The target is a STAS/SEC14 domain-containing protein from Eisenbacteria bacterium.

Target sequence: MPVTYALVGPLLKLDLEGHYRPKDIVAQFLAGLADPSCPNRVALLLDVTRSESLETRAPHEIRRIAQFLGPYHARIGGRCAVVARTDVHFGLSKMGSVYSEAVGVRAAVFRDCKSALDWLGVQSEV

Starting antibody Fv, with VH and VL each numbered sequentially: VH: EVQLQQSGTVLARPGASVKMSCEASGYDYESSYSHWVKQRPGQGLEWIGAIIPVFDLESYIQKFKGKAKLTAVTSTTSVYMELSSLTNEDSAVYYCTLQRFDSGNFYWGQGTLVTVSA VL: EIVLTQSPVTLSVTPGDSVSLSCRASRDIVNFVHWFQQTSHESPRLLIKYAKKLASGIPSRFSGSGSGTDFTLSINSVETEDFGMYFCQQHFPLPITFGGGTKLEIK

Backbone model:
């Protein structure tokens, strides 16, 4: 599957890889929250480092992807970390972070996973 | 101001199908969840399912899979629910709702009464 | 699937009384509870969101409290327009579920 979720302790990590549709992100997020092992509050991380779809998104698509989280803002602690490697992915993720503020979600963009986990306050697995 | 206008009362026979509508004004479905709720006499509320129109993503409680079908028409800001193979147990008021992405606020339509009788 | 249990089923009071309505969840749902009012033949309207936050346009005599599994809707000095049905709703994960409701009626 091009979009997958993983639950590791308090972390809900979505891996966005290759070619996928915006609905695939939403479906996997909702599936993660409905997972019986999902904690009551999660630290949300989106890994877009292997995405081949993000650079083709129109601004209105990025806004919709950033904003659907609104009703769940408290479930994710009001924060979302994005891991992006290329300058294009980083810039587009920064655009998304501006849109997410409108729904009470603070998003921050990082070049590596360790920095993202530190910002979320999550201990990485050894 | 968000307002939801639902289609009128339906009188149907067992085995028939009905399609009801919900039209939004003052906000669009693009930035929202559309949840549908059944209320039978005796005041219980039962979630049927939801559609997120902008993503064309549907979800239903197991009881209503194959019974209810939600569709959206983006050009008219309308969502439709079709109920198939009607029985007396389907007699109820059916509400559409709009839950905004930004606030999480719910807005309710006025309800569509469906009465199924032999 | 998360079950919400409301109590009491019926609460009979006179205008001016202060009341509390209970909603108990079958698991910890943090603060993912909304409270709705359905009076007369009207559709439900949102009173409280996220357990404690008063919805826009709702009188301050309404308040919400609780977290985890136990939630309370309070009405300070009930007015005649307040009689009707009250129900709690969770949106923690899908599917959304509702409590069975509490009927607030005039004594």
């Amino acid at each position: 599957m091009p979009v997958t979720y993983a639950l590791v302790g308090p972390l809900l990590k979505l891996d966005l890889e290759g070619h996928y549709r915006p609905k695939d992100i939403v479906a996997q997020f909702l599936a993660g929250l409905a997972d019986p092992s999902c904690p009551n509050r999660v630290a949300l991380l989106l890994d877009v480092t292997r995405s081949e779809s993000l650079e083709t998104r129109a601004p209105h698509e990025i806004r919709r992807i950033a904003q659907f989280l609104g009703p769940y803002h408290a479930r994710i602690g009001g924060r979302c970390a994005v891991v992006a490697r290329t300058d294009v992915h980083f810039g587009l993720s920064k655009m998304g972070s501006v849109y997410s503020e409108a729904v009470g979600v603070r998003a921050a963009v990082f070049r590596d996973c360790k920095s993202a986990l530190d910002w979320l306050g999550v201990q990485s697995e050894v | 101001e968000v307002q939801l206008q639902q289609s009128g009362t339906v009188l149907a026979r067992p085995g028939a199908s009905v399609k009801m509508s919900c039209e939004a004004s003052g906000y669009d479905y693009e930035s929202s969840y559309s949840h549908w709720v059944k209320q039978r006499p005796g005041q219980g509320l039962e979630w049927i399912g939801a559609i997120i129109p902008v993503f064309d993503l549907e979800s239903y409680i197991q009881k209503f899979k194959g019974k209810a079908k939600l569709t959206a028409v983006t050009s008219t800001t309308s969502v439709y629910m079709e109920l198939s193979s009607l029985t007396n147990e389907d007699s109820a008021v059916y509400y559409c709702t709009l839950q905004r992405f930004d606030s999480g606020n719910f807005y309710w339509g006025q309800g569509t009464l469906v009465t199924v009788s032999a | 699937e998360i079950v919400l249990t409301q109590s009491p089923v019926t609460l009979s009071v006179t205008p001016g009384d202060s009341v509390s309505l209970s909603c108990r969840a079958s698991r910890d749902i943090v603060n993912f509870v909304h409270w709705f009012q359905q009076t007369s033949h009207e559709s439900p309207r949102l009173l409280i969101k996220y357990a404690k936050k008063l919805a826009s346009g709702i009188p301050s005599r309404f308040s919400g409290s609780g977290s985890g599994t136990d939630f309370t809707l309070s009405i300070n000095s009930v007015e005649t327009e307040d009689f009707g049905m009250y129900f709690c709703q969770q949106h923690f994960p899908l599917p959304i579920t509702f409590g069975g409701g509490t009927k607030l009626e005039i004594k």

All structures and effects on binding described here come from computation, and none has been measured.

The first design combines VH Val54Ile with VL Leu94Phe, and predicted affinity is essentially unchanged. The isoleucine lies against target Arg64, as the valine does. The phenylalanine exchanges glancing contacts with target Ala34 and Tyr72 for packing on Leu30. The extra hydrophobic bulk brings no net benefit, so the starting Fv remains the template, the best design so far and the basis for the next.

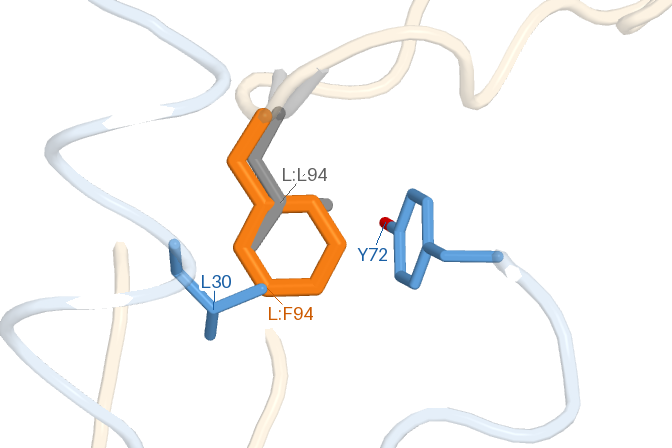
VL Leu94Phe beside target Leu30 and Tyr72, with the old side chain gray, the new one orange and target residues blue. Throughout, dashed lines are the polar contacts of just the one model drawn; the text counts only contacts that most of the models share.

With VH Asp28Arg and VH Leu57Pro, predicted affinity falls sharply. In the template, VH Leu57 covers target Val26 and Ala27, while VH Asp28 has no stable partner. The variant cannot be placed reliably, so its contacts are unknown, although proline may both remove packing and distort CDR-H2.

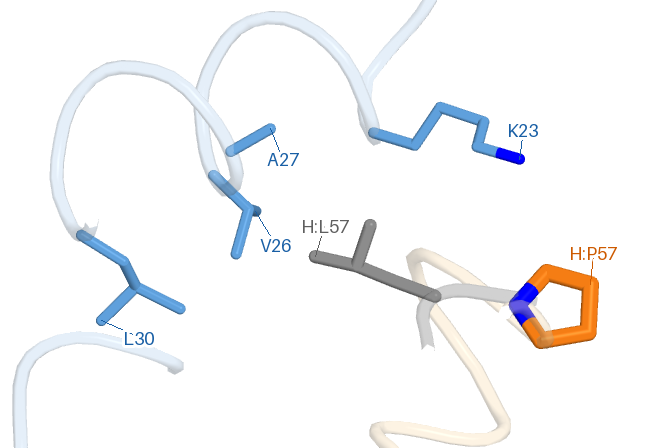
VH Leu57Pro, superimposed on the template's pose, with target Lys23, Val26, Ala27 and Leu30.

Pairing VH Leu57Val with VH Phe101Lys is computed to be highly unfavorable. Again no reliable binding mode emerges. The original VH Phe101 rests on target Gln67 and Phe68, where a flexible, charged lysine is probably a poor replacement, and the shorter valine may not reach target Val26 and Ala27.

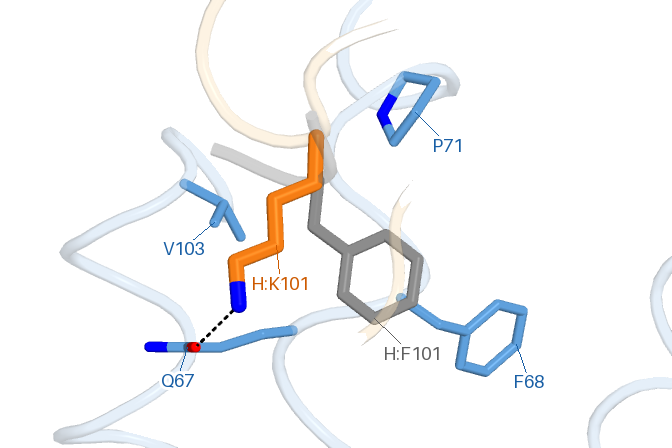
VH Phe101Lys with target Gln67, Phe68, Pro71 and Val103.

VH Arg100His and VL Phe92Met together are predicted to diminish binding. Histidine, like arginine, only grazes target Pro71. Methionine preserves the packing on target Asn40 and Arg75 and the backbone hydrogen bond to Arg75, and VL Asp28 gains a backbone hydrogen bond to target Asn40. These contacts do not explain the decline.

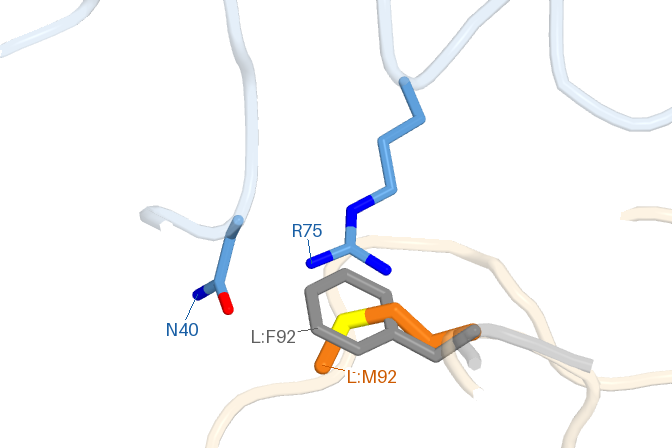
VL Phe92Met with target Asn40 and Arg75.

The next design carries VH Phe101Leu and VH Gly104Phe, and its predicted affinity falls. Leucine still touches target Phe68 but loses Gln67, while the added phenylalanine finds no lasting partner. VH Tyr33 trades its hydrogen bond to the target Phe68 backbone for one to Tyr72, and both it and VH Gln99 leave target Pro71, suggesting a disturbance that spreads beyond CDR-H3.

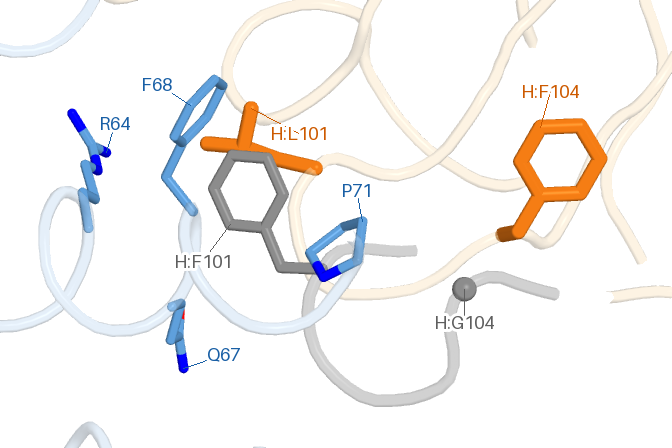
VH Phe101Leu and Gly104Phe with target Arg64, Gln67, Phe68 and Pro71.

When VH Glu30Asn accompanies VH Val54Thr, predicted affinity rises. Both positions face target Arg64, in a helix. Asparagine packs against it in place of the glutamate's salt bridge, and threonine retains the valine's packing while adding a hydrogen bond. A valine-sized side chain with a hydroxyl plausibly suits arginine's aliphatic stem and polar tip, although neither substitution is tested alone. This design becomes the template.

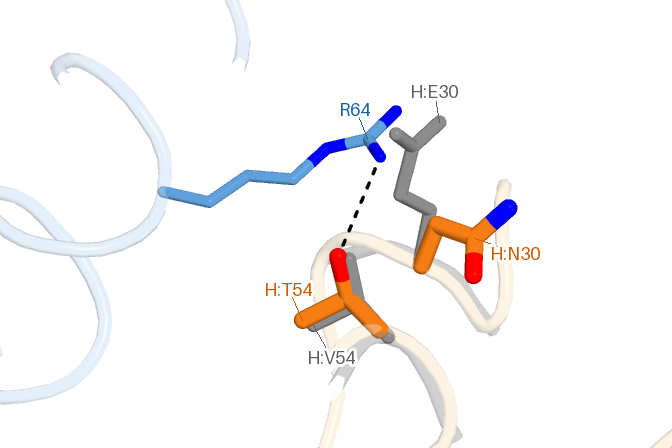
VH Val54Thr and Glu30Asn with target Arg64.

VH Phe55Tyr with VL Phe92Leu is predicted to diminish binding greatly. VH Phe55 nestles among target Pro22, Lys23, Val26, Arg64, Ile65 and Phe68. Tyrosine loses the Phe68 contact, and VH Tyr33 loses its hold on the target Phe68 backbone and Pro71. Because the leucine keeps the contacts of VL Phe92, a hydroxyl fitting poorly in this largely nonpolar pocket seems the likelier cause.

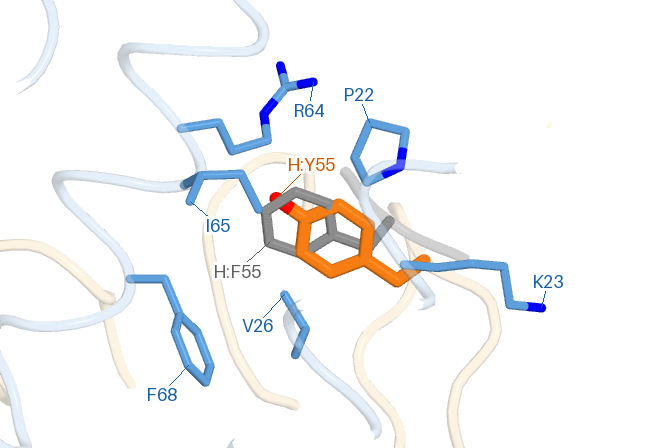
VH Phe55Tyr with target Pro22, Lys23, Val26, Arg64, Ile65 and Phe68.

Introducing VH Asn30Ile and VH Phe101Tyr is computed to be strongly unfavorable. Isoleucine still meets target Arg64, and tyrosine still meets target Gln67 and Phe68. Both substitutions alter polarity, but the contacts offer no clear reason for so large an effect.

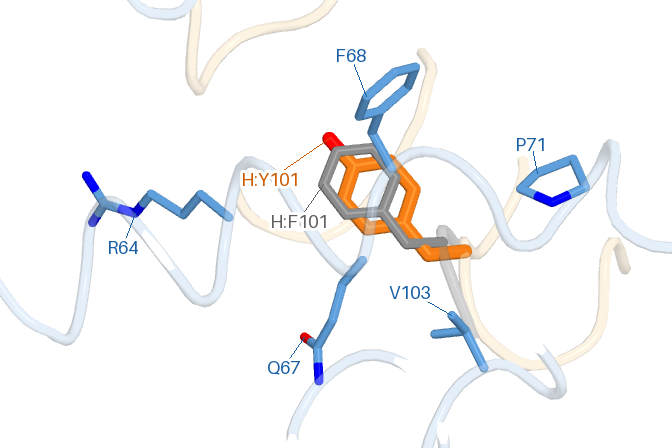
VH Phe101Tyr with target Arg64, Gln67, Phe68, Pro71 and Val103.

For VL Asn31Tyr plus VL Phe92Trp, predicted affinity falls. Tyrosine turns a marginal contact with target Ala74 into packing. Tryptophan stays against target Asn40 and Arg75 but lacks the backbone hydrogen bond to Arg75, and VL Phe32 parts from target Tyr72. The larger ring may displace its loop.

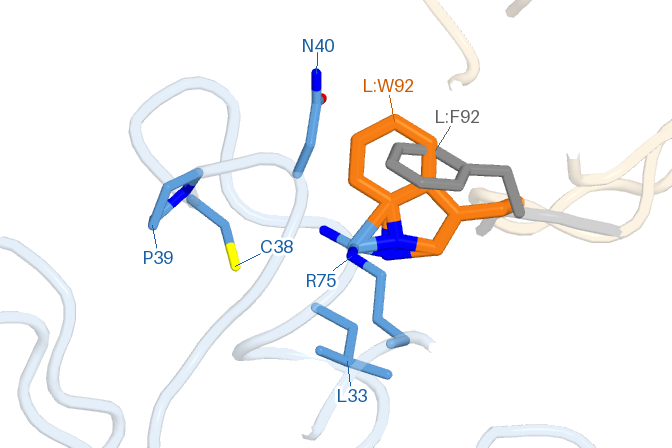
VL Phe92Trp with target Leu33, Cys38, Pro39, Asn40 and Arg75.

VL Asp28Lys and VL Leu94Phe produce a steep fall in predicted affinity. The aspartate hydrogen-bonds to Asn40 in a target loop, whereas lysine only brushes it, and the phenylalanine here makes no persistent contact. VL Tyr50 also loses its hydrogen bond to the target Pro71 backbone, and VH Gln99 its packing on that proline, so the cost may be spread over several sites.

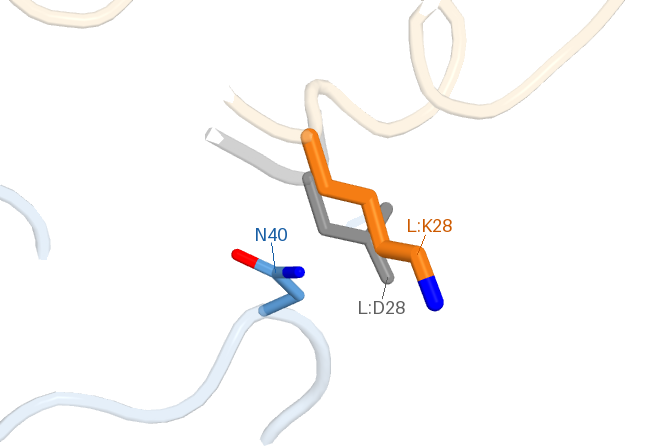
VL Asp28Lys with target Asn40.

A design bearing VH Phe101Gln and VL Asp28Thr is predicted to bind far more weakly. Glutamine leaves target Gln67, hydrogen-bonds to the Phe68 backbone and contacts Pro71, apparently at the expense of VH Tyr33, which loses both interactions. Threonine does not maintain the link to target Asn40.

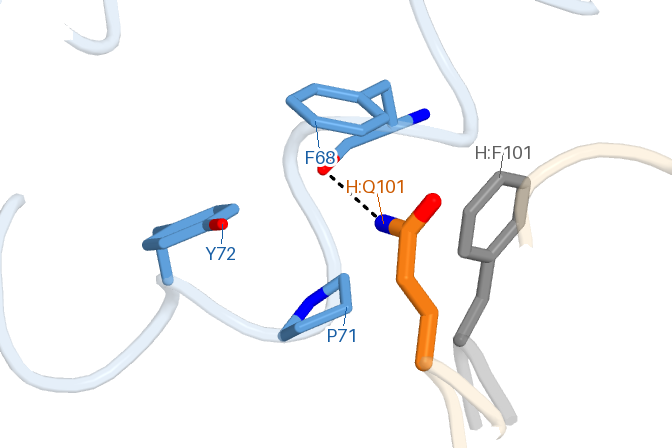
VH Phe101Gln with target Phe68, Pro71 and Tyr72, the template superimposed on the new pose.

Together, VH Leu57Phe and VL Leu94Tyr are predicted to boost binding. Phenylalanine keeps the leucine's contacts with target Lys23, Val26 and Ala27 and extends to Leu30, where the tyrosine also packs in place of a marginal contact. VH Ile52 now reaches target Val26. Fuller coverage of this hydrophobic helix face probably outweighs the loss of a backbone hydrogen bond between VH Asp56 and target Lys23. Both substitutions enter the template.

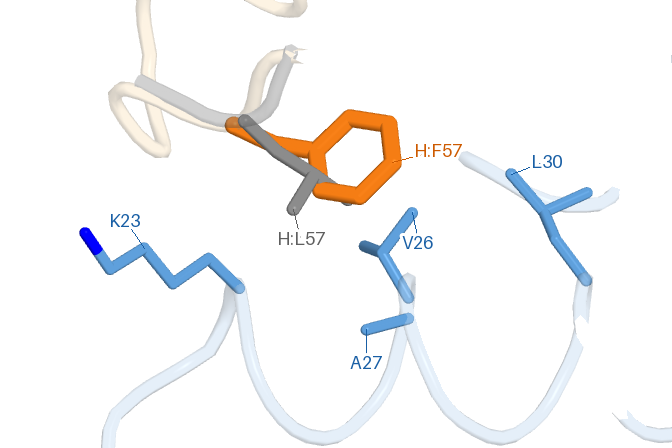
VH Leu57Phe with target Lys23, Val26, Ala27 and Leu30.

The adjacent charge reversals VL Arg27Glu and VL Asp28Lys are computed to be unfavorable. Both original residues hydrogen-bond to target Asn40, and neither replacement engages the target steadily. VL Phe92 also loses its Asn40 packing and its backbone bond to target Arg75. Removing the like charge of VL Arg27 from beside Arg75 evidently does not compensate.

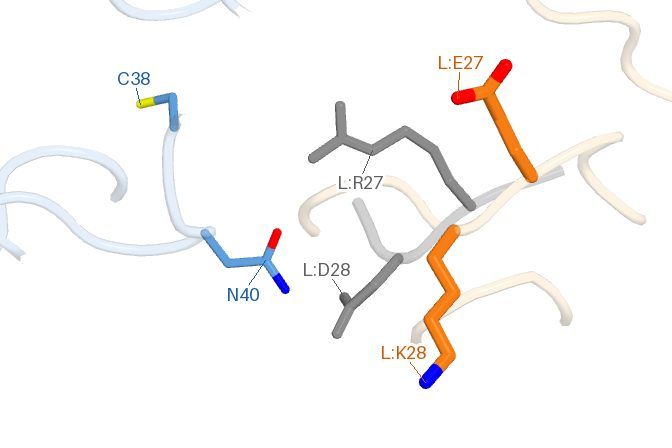
VL Arg27Glu and Asp28Lys with target Cys38 and Asn40.

With VH Tyr33Trp and VL Tyr50His, predicted affinity falls substantially. The tyrosines hydrogen-bond to the target backbone at Phe68 and Pro71, respectively. Tryptophan instead leans on target Leu30 and Phe68, and histidine scarcely reaches Pro71. Losing these geometrically demanding bonds likely costs more than a new salt bridge between VH Asp56 and target Lys23 returns.

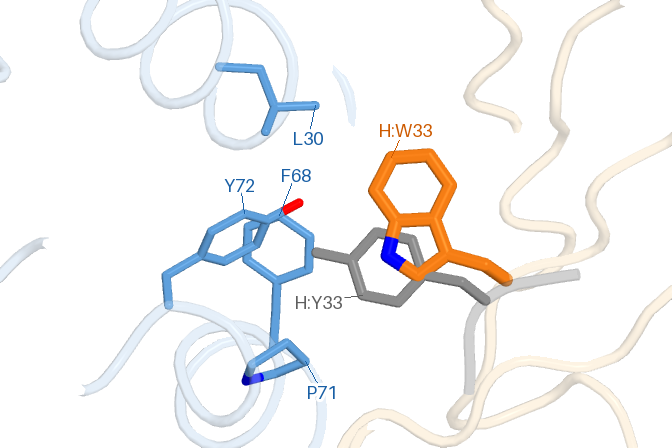
VH Tyr33Trp with target Leu30, Phe68, Pro71 and Tyr72.

Combining VH Gln99Tyr and VH Phe101Leu is predicted to diminish binding severely. The template residues cover target Gln67, Phe68 and Pro71, but the variant yields no dependable complex. Crowding by tyrosine and reduced coverage by leucine therefore remain conjectures.

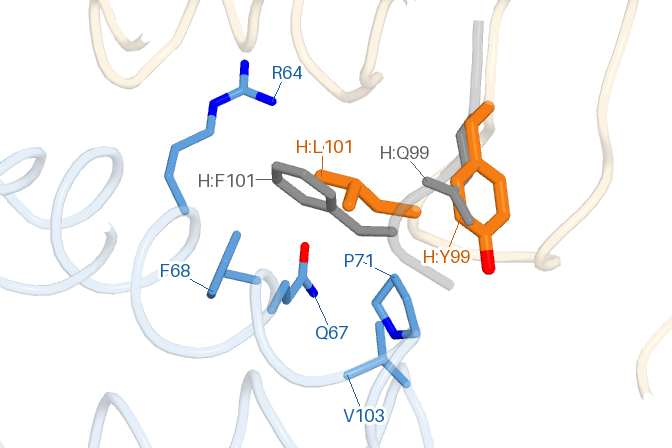
VH Phe101Leu and Gln99Tyr with target Arg64, Gln67, Phe68, Pro71 and Val103.

VH Phe55Tyr, this time with VL Phe92Glu, is computed to be very unfavorable. Glutamate forms a salt bridge with target Arg75 but gives up the backbone hydrogen bond and the Asn40 packing. Once more the tyrosine loses target Phe68, and VH Tyr33 its bond to that residue's backbone. The repetition supports a poor fit for the hydroxyl, although both designs also replace VL Phe92.

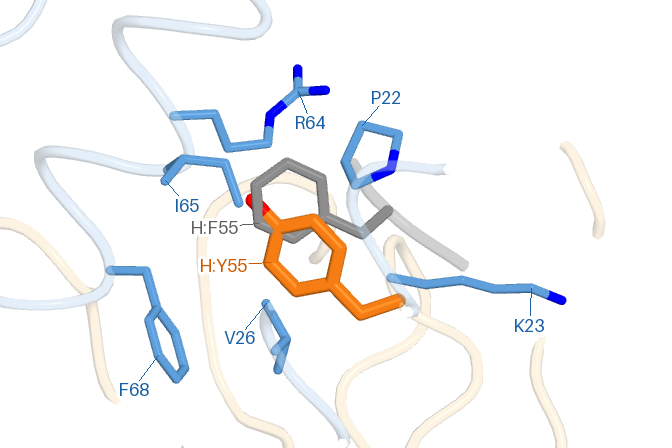
VH Phe55Tyr amid target Pro22, Lys23, Val26, Arg64, Ile65 and Phe68.

On introducing VH Ser31Asp and VL Pro93Ala, predicted affinity rises. Where serine only skims target Arg63, aspartate forms salt bridges with both Arg63 and Arg64. VH Asp28 also pairs with Arg64, although VH Thr54 loses its hydrogen bond there. Alanine preserves the proline's contact with target Ala34. Charge complementarity is the more evident explanation, but the alanine may contribute, and both substitutions are retained.

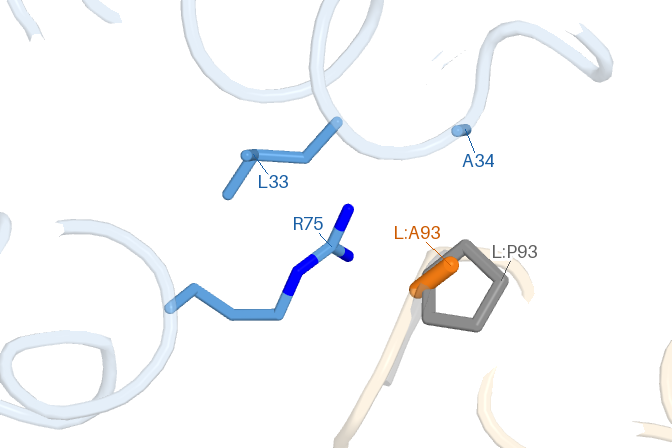
VL Pro93Ala with target Leu33, Ala34 and Arg75.

This last design is the best overall, with predicted affinity far above that of the starting Fv. It carries VH Glu30Asn, Ser31Asp, Val54Thr and Leu57Phe, and VL Pro93Ala and Leu94Tyr.

Final sequence: VH: EVQLQQSGTVLARPGASVKMSCEASGYDYNDSYSHWVKQRPGQGLEWIGAIIPTFDFESYIQKFKGKAKLTAVTSTTSVYMELSSLTNEDSAVYYCTLQRFDSGNFYWGQGTLVTVSA VL: EIVLTQSPVTLSVTPGDSVSLSCRASRDIVNFVHWFQQTSHESPRLLIKYAKKLASGIPSRFSGSGSGTDFTLSINSVETEDFGMYFCQQHFAYPITFGGGTKLEIK

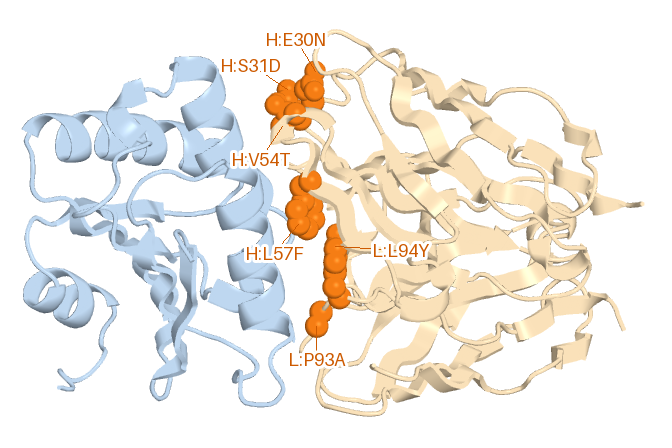
The final complex, with the target pale blue, the binder pale orange and side chains that differ from the start as orange spheres.

Against this target, the predictions favor an aromatic core flanked by polar contacts, although paired substitutions leave individual contributions uncertain. The core uses phenylalanine at VH 55 and VH 101 around target Phe68, and aromatic rings at VH 57 and VL 94 over target Leu30. Tyrosines at VH 33 and VL 50 hydrogen-bond to the target backbone, and VH Gln99 rests on target Pro71. On one flank, aspartates at VH 28 and VH 31 complement the target's Arg63 and Arg64 patch, assisted by small polar residues at VH 30 and VH 54. On the other, VL Arg27 and Asp28 hydrogen-bond to target Asn40, while VL Phe92 spans target Asn40 and Arg75.

The predictions disfavor designs that replace phenylalanine at VH 55, VH 101 or VL 92, even with another aromatic residue. They also argue against proline or valine at VH 57, lysine or threonine at VL 28, and changes that sacrifice the tyrosines' hydrogen bonds to the target backbone.